Q: The target is pyrroloquinoline quinone biosynthesis peptide chaperone PqqD, from Derxia.

Target sequence: MTAIHTTEAPFVDPPRLVAPLRLRWEAAEESYVLVHPDGPIRLNASAGAILARCDGTLPEHIIVAQLEEQFDARDIADEVRGFLLTAHDEGWIV

Starting minibinder: MRLSPRSREEVERLMRRYAFAFGLRDQDRHRELQARGESVAEAERRFERVLRRMIEERVRRGRPPESKEEAYRRFERALRRDLERAAQ

Predicted starting complex, target first:
Amino acid sequence: MTAIHTTEAPFVDPPRLVAPLRLRWEAAEESYVLVHPDGPIRLNASAGAILARCDGTLPEHIIVAQLEEQFDARDIADEVRGFLLTAHDEGWIV
Amino acid sequence: MRLSPRSREEVERLMRRYAFAFGLRDQDRHRELQARGESVAEAERRFERVLRRMIEERVRRGRPPESKEEAYRRFERALRRDLERAAQ
């Protein structure tokens, strides 16, 4: 049996932060900062949680499942996909 | 205590469920607010306050469930109004 895998996503699955971008936890703000050559980009809790999982080992659907469990969230696949598309357009992930 | 534990649980459940999804849509606002001098912490507190007020009102009034898109549109309008008041 051949699995039909169709994706319209322009990013690689599993997604991965593009070197040399790094996440840094900033305790004073209780948030992640994306360390970027053009300056720090501050992330809200949801964006930080996704990017923290963009390490090249977690397929998108696994990222969704982990976040649903962590945040007791439901039906967030579209929002996660939308964020990943935006992050790819910004050059943050591949 | 007059507050029902079930009502409080429902509010918190909805907070967790909506906060994540709406937060993902709201990341661009954080970048704009940083440019205007508002800290991430201030932005997160406003986000939480506005969302919680919206959810509490619906739970208190016994309003029927709405689609996630309808809830987001109401939240976005409420958030914009809160920001406008702060700028006055």

All structures and binding outcomes here are computed predictions, not measurements.

What do the binder replacements R16->V, L24->I and R25->A do?

A: They are predicted to be severely damaging. The starting binder has salt bridges from R16 to target D72 and from R25 to target E79, while L24 nestles against target I50, V80 and F83. The variant cannot be placed reliably, so the lost charges and isoleucine's different shape all remain suspects.

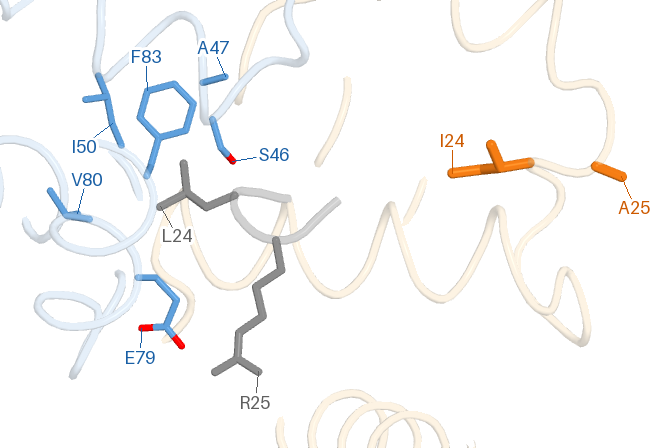
L24->I and R25->A overlaid on the earlier pose near target I50, E79 and F83, with old side chains gray, new ones orange and target residues blue. Throughout, dashed lines are the polar contacts of just the one model drawn; the discussion ignores those that don't recur across predictions.

Q: What about G23->Q?

A: Predicted affinity rises sharply. Glycine, in the first helix, offers only a backbone hydrogen bond to target N44. Glutamine keeps it, rests against target N44 and S46, and hydrogen bonds to S46, apparently filling unused space. This becomes the template, the design on which further replacements are made.

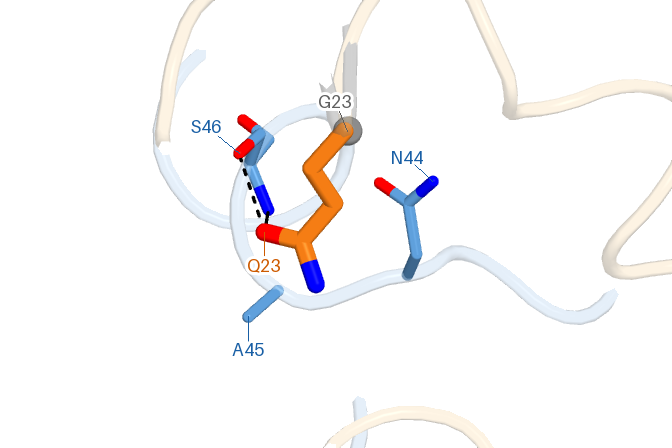
G23->Q beside target N44, A45 and S46.

Q: How do R16->N, Q27->V and R31->M fare?

A: The modelled interaction gets much weaker. Binder Q27 hydrogen bonds to the backbone of target R42 and N44, which valine's side chain cannot do. Binder N16 bonds to target D72 but lacks the backbone bond to R74, and methionine loses contact with target I41. Any of these could contribute.

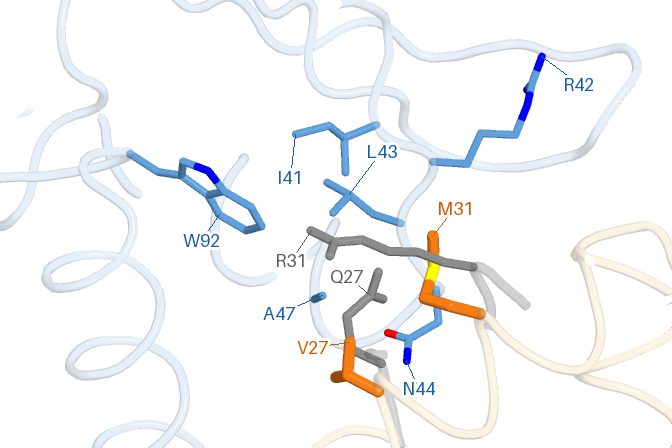
Q27->V and R31->M near target I41, R42 and N44.

Q: And R16->K, Q23->S and E44->R?

A: Predicted affinity falls steeply. Serine still bonds to target S46 but lacks glutamine's packing, and binder residue 44 switches from the backbone of target A45 to that of E29. A salt bridge from the lysine to target D72 apparently cannot compensate.

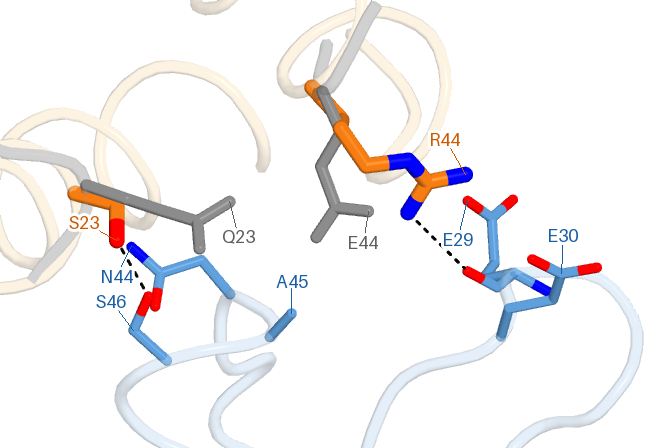
Q23->S and E44->R with target E29, A45 and S46.

Q: What happens with Q23->R, Q27->E and H30->L?

A: The combination is predicted to be deleterious. Binder R23 adds contact with target A45, and leucine touches target N44 as histidine does. Glutamate is a plausible cause: lacking glutamine's amide donor, it loses the bonds to the target backbone at R42 and N44.

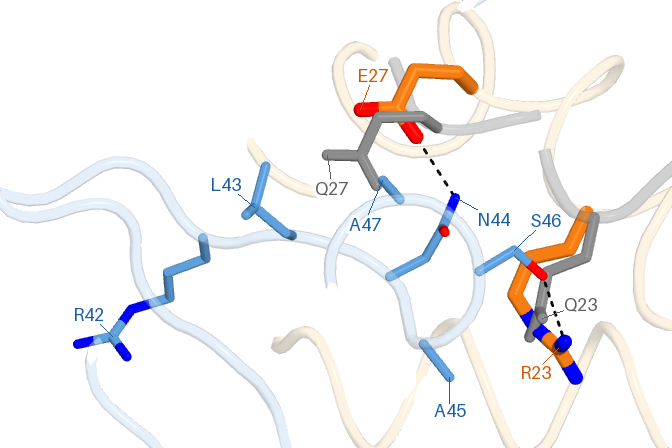
Q23->R and Q27->E along target R42 to A47.

Q: What does R25->M do alone?

A: It is predicted to be neutral, and the template stays. Methionine lies against target E79 without arginine's salt bridge, suggesting that this charge pair is dispensable.

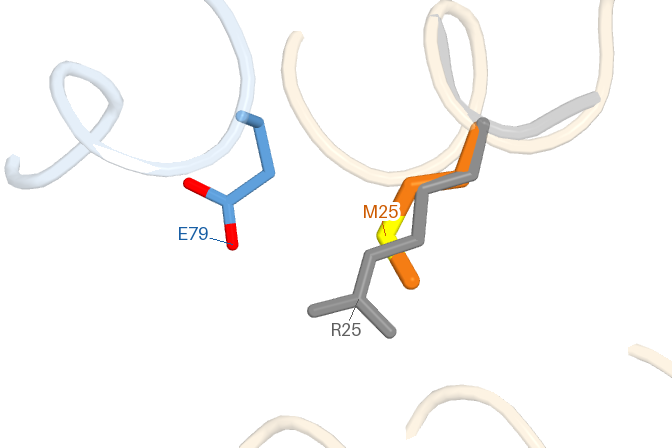
R25->M beside target E79.

Q: How about R17->K, Q23->R and Q27->G?

A: These are predicted to be tolerated, though they are not carried forward. Lysine loses the salt bridge to target D75, and glycine only grazes target N44. Binder R23 spreads across target N44, A45 and S46, perhaps offsetting those losses. In this setting, at least, the binder can do without Q27.

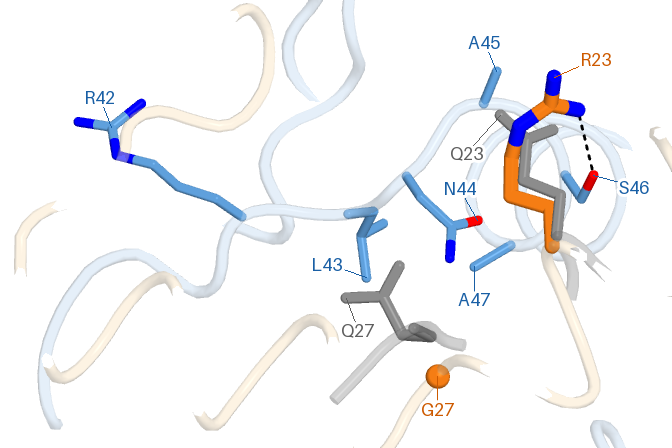
Q23->R and Q27->G near target R42, N44 and S46.

Q: And H30->Q?

A: Predicted affinity is essentially unchanged, so the template keeps histidine. Both side chains reach target N44 from a binder loop. Glutamine adds a hydrogen bond, which may simply substitute for one with water.

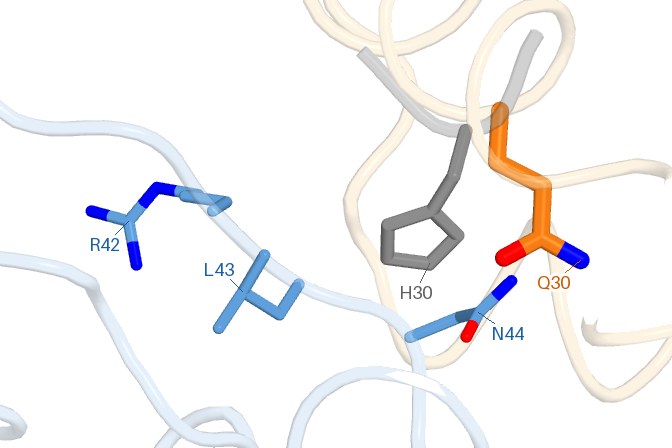
H30->Q beside target R42, L43 and N44.

Q: What follows from F20->H, R31->Q and K68->R?

A: They are predicted to be strongly deleterious. In the template, F20 sits among the hydrophobic target residues I50, L67, F71 and I76, R31 touches target I41, and K68 pairs with target E79. Smaller, more polar histidine probably suits that greasy patch poorly, but no dependable pose emerges, and the three effects cannot be separated.

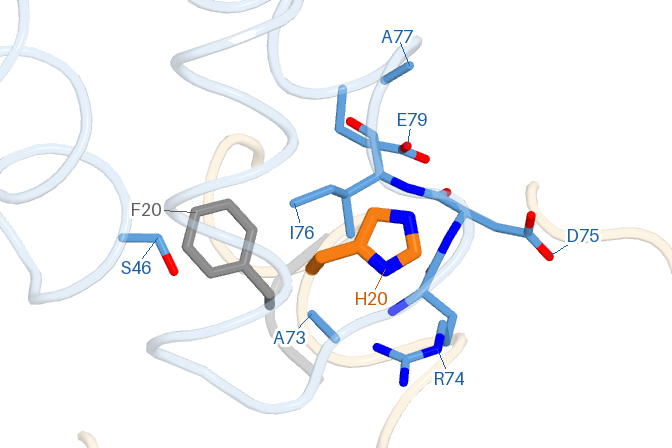
F20->H overlaid on the earlier pose near target S46 and I76.

Q: What about R16->F, R17->V and A21->T?

A: The modelled interaction gets far weaker. The template's R16 contacts target D72 and R74, its R17 pairs with target D75, and its A21 rests on target E79. Removing both positive charges beside this acidic loop may be costly, although the variant's placement is too uncertain to tell.

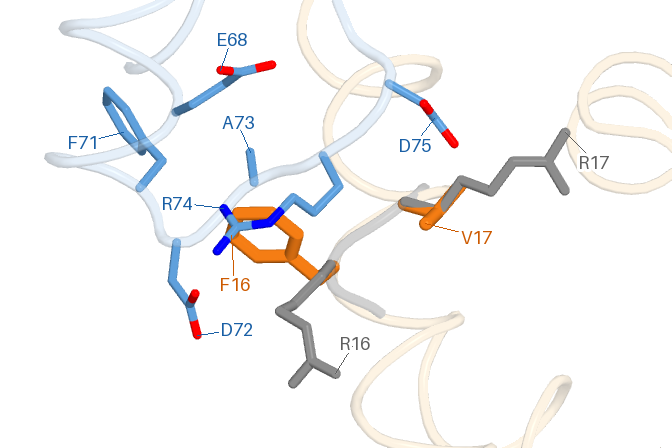
R16->F and R17->V overlaid on the earlier pose near target D72, R74 and D75.

Q: How does the design with R25->L, A41->R and E44->D compare?

A: Predicted affinity rises, making this the new template. Binder A41, in the second helix, has no steady contact, whereas arginine reaches target E29, an acidic neighbour suited to its charge. Leucine preserves packing against target E79, and aspartate keeps the bond to the backbone of target A45 while touching N44. The gain belongs to the set.

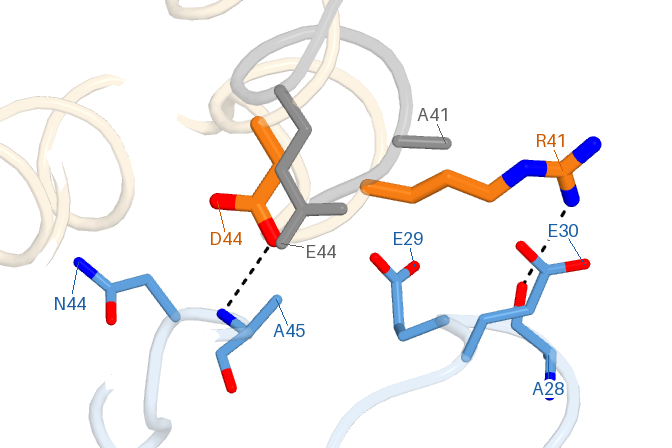
A41->R and E44->D with target E29, E30, N44 and A45.

Q: What does L24->N do?

A: It is predicted to be damaging. Leucine contacts target S46, A47, I50, E79, V80 and F83, while asparagine retains only S46 and F83. New hydrogen bonds to S46 seem a poor exchange for that hydrophobic packing.

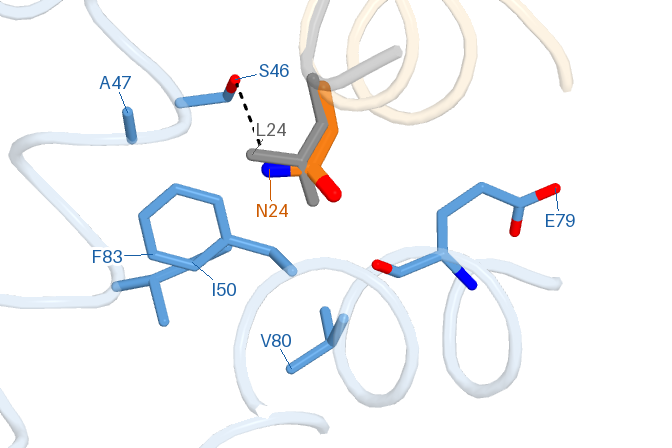
L24->N among target S46, I50, V80 and F83.

Q: And L24->D?

A: Predicted affinity falls dramatically, and no trustworthy pose results. Aspartate would put a negative charge on leucine's largely nonpolar patch, next to target E79, which could explain why it fares worse than asparagine.

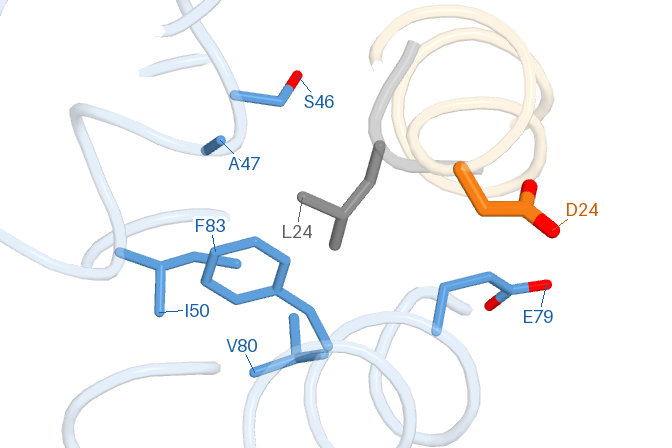
L24->D overlaid on the earlier pose near target I50, E79 and F83.

Q: What happens with R13->A, Q23->R and D26->A?

A: Together they are predicted to be advantageous, and all enter the template. Binder R23 adds packing against target A45 and still bonds to the side chain of S46, though no longer to its backbone. Binder position 13 has no steady contact, and position 26 only brushes target N44, before and after. Since R23 also appears in designs that do not improve, the contacts leave this gain partly unexplained.

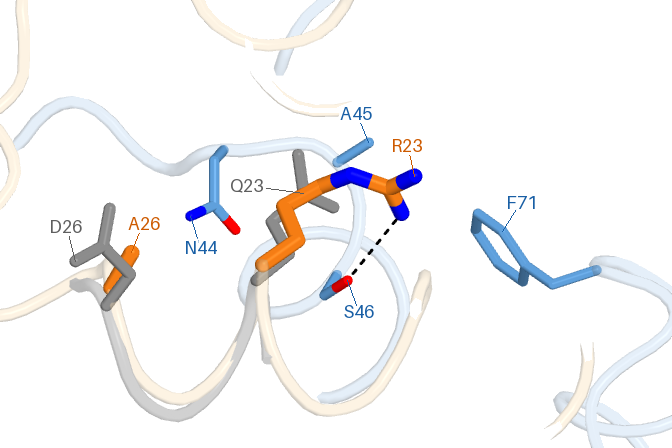
Q23->R and D26->A near target N44, A45 and S46.

Q: How about L24->F, R41->H and E69->D?

A: The modelled interaction weakens greatly. Phenylalanine loses leucine's contacts with target A47 and I50, and binder Q27 loses its bonds to the target backbone, hinting that the ring fits badly. Histidine also reduces the template's salt bridge with target E30 to a hydrogen bond. Binder position 69 has no steady contact either way.

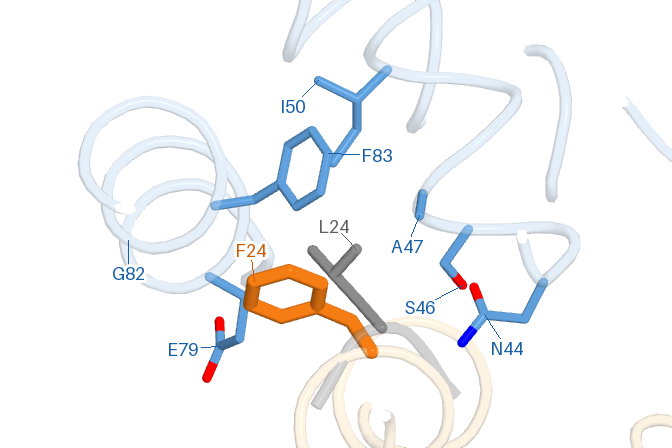
L24->F among target S46, A47, I50 and F83.

Q: And A21->V, L25->E and K68->F?

A: These are predicted to be highly damaging. Valine adds contact with target I76, but glutamate loses leucine's contact with target E79, possibly through charge repulsion. Phenylalanine gives up lysine's salt bridge to target E79 and its bond to the backbone of D75. No single cause is isolated.

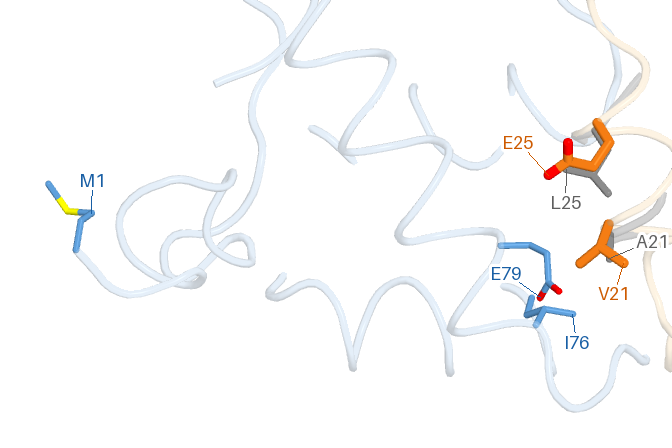
A21->V and L25->E near target I76 and E79.

Q: Which design is best overall?

A: The one carrying R13->A, G23->R, R25->L, D26->A, A41->R and E44->D. Its predicted binding is far stronger than the starting binder's, and its interface is modelled with confidence.

Final sequence: MRLSPRSREEVEALMRRYAFAFRLLAQDRHRELQARGESVREADRRFERVLRRMIEERVRRGRPPESKEEAYRRFERALRRDLERAAQ

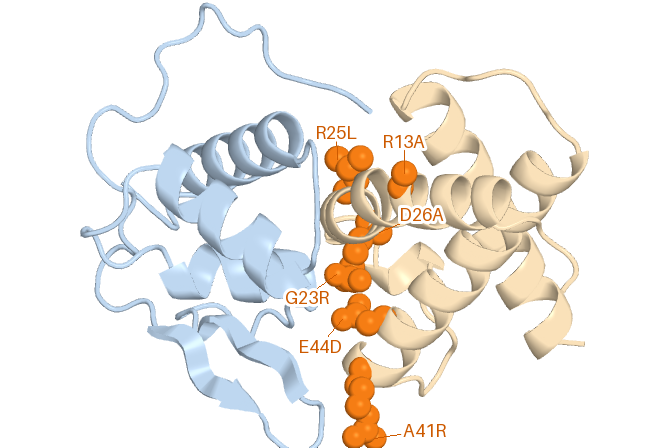
The final complex, with the target pale blue, the binder pale orange and side chains that differ from the start as orange spheres.

Q: What does this target want from a binder?

A: The predictions favor a hydrophobic centre, with binder F20 against target I50, L67, F71 and I76, and binder L24 against target A47, I50 and F83. Position 23 prefers a long, hydrogen-bonding side chain, glutamine or arginine, across target N44 and S46. Positions 23 and 24 have the most direct evidence, from single replacements.

Around that centre, the favored design meets acidic target residues with positive ones: binder R16 by target D72, R17 with D75, R41 with E29 and E30, and K68 with E79. Binder Q27 and D44 bond to the target backbone, although glycine at 27 is tolerated in one combination. Position 25 accepts arginine, methionine or leucine.

The predictions argue against asparagine and especially aspartate at binder position 24. More tentatively, because these come in combinations, they disfavor isoleucine or phenylalanine there, histidine at 20, glutamate at 25 or 27, and removing the positive charges that face the target's acidic residues.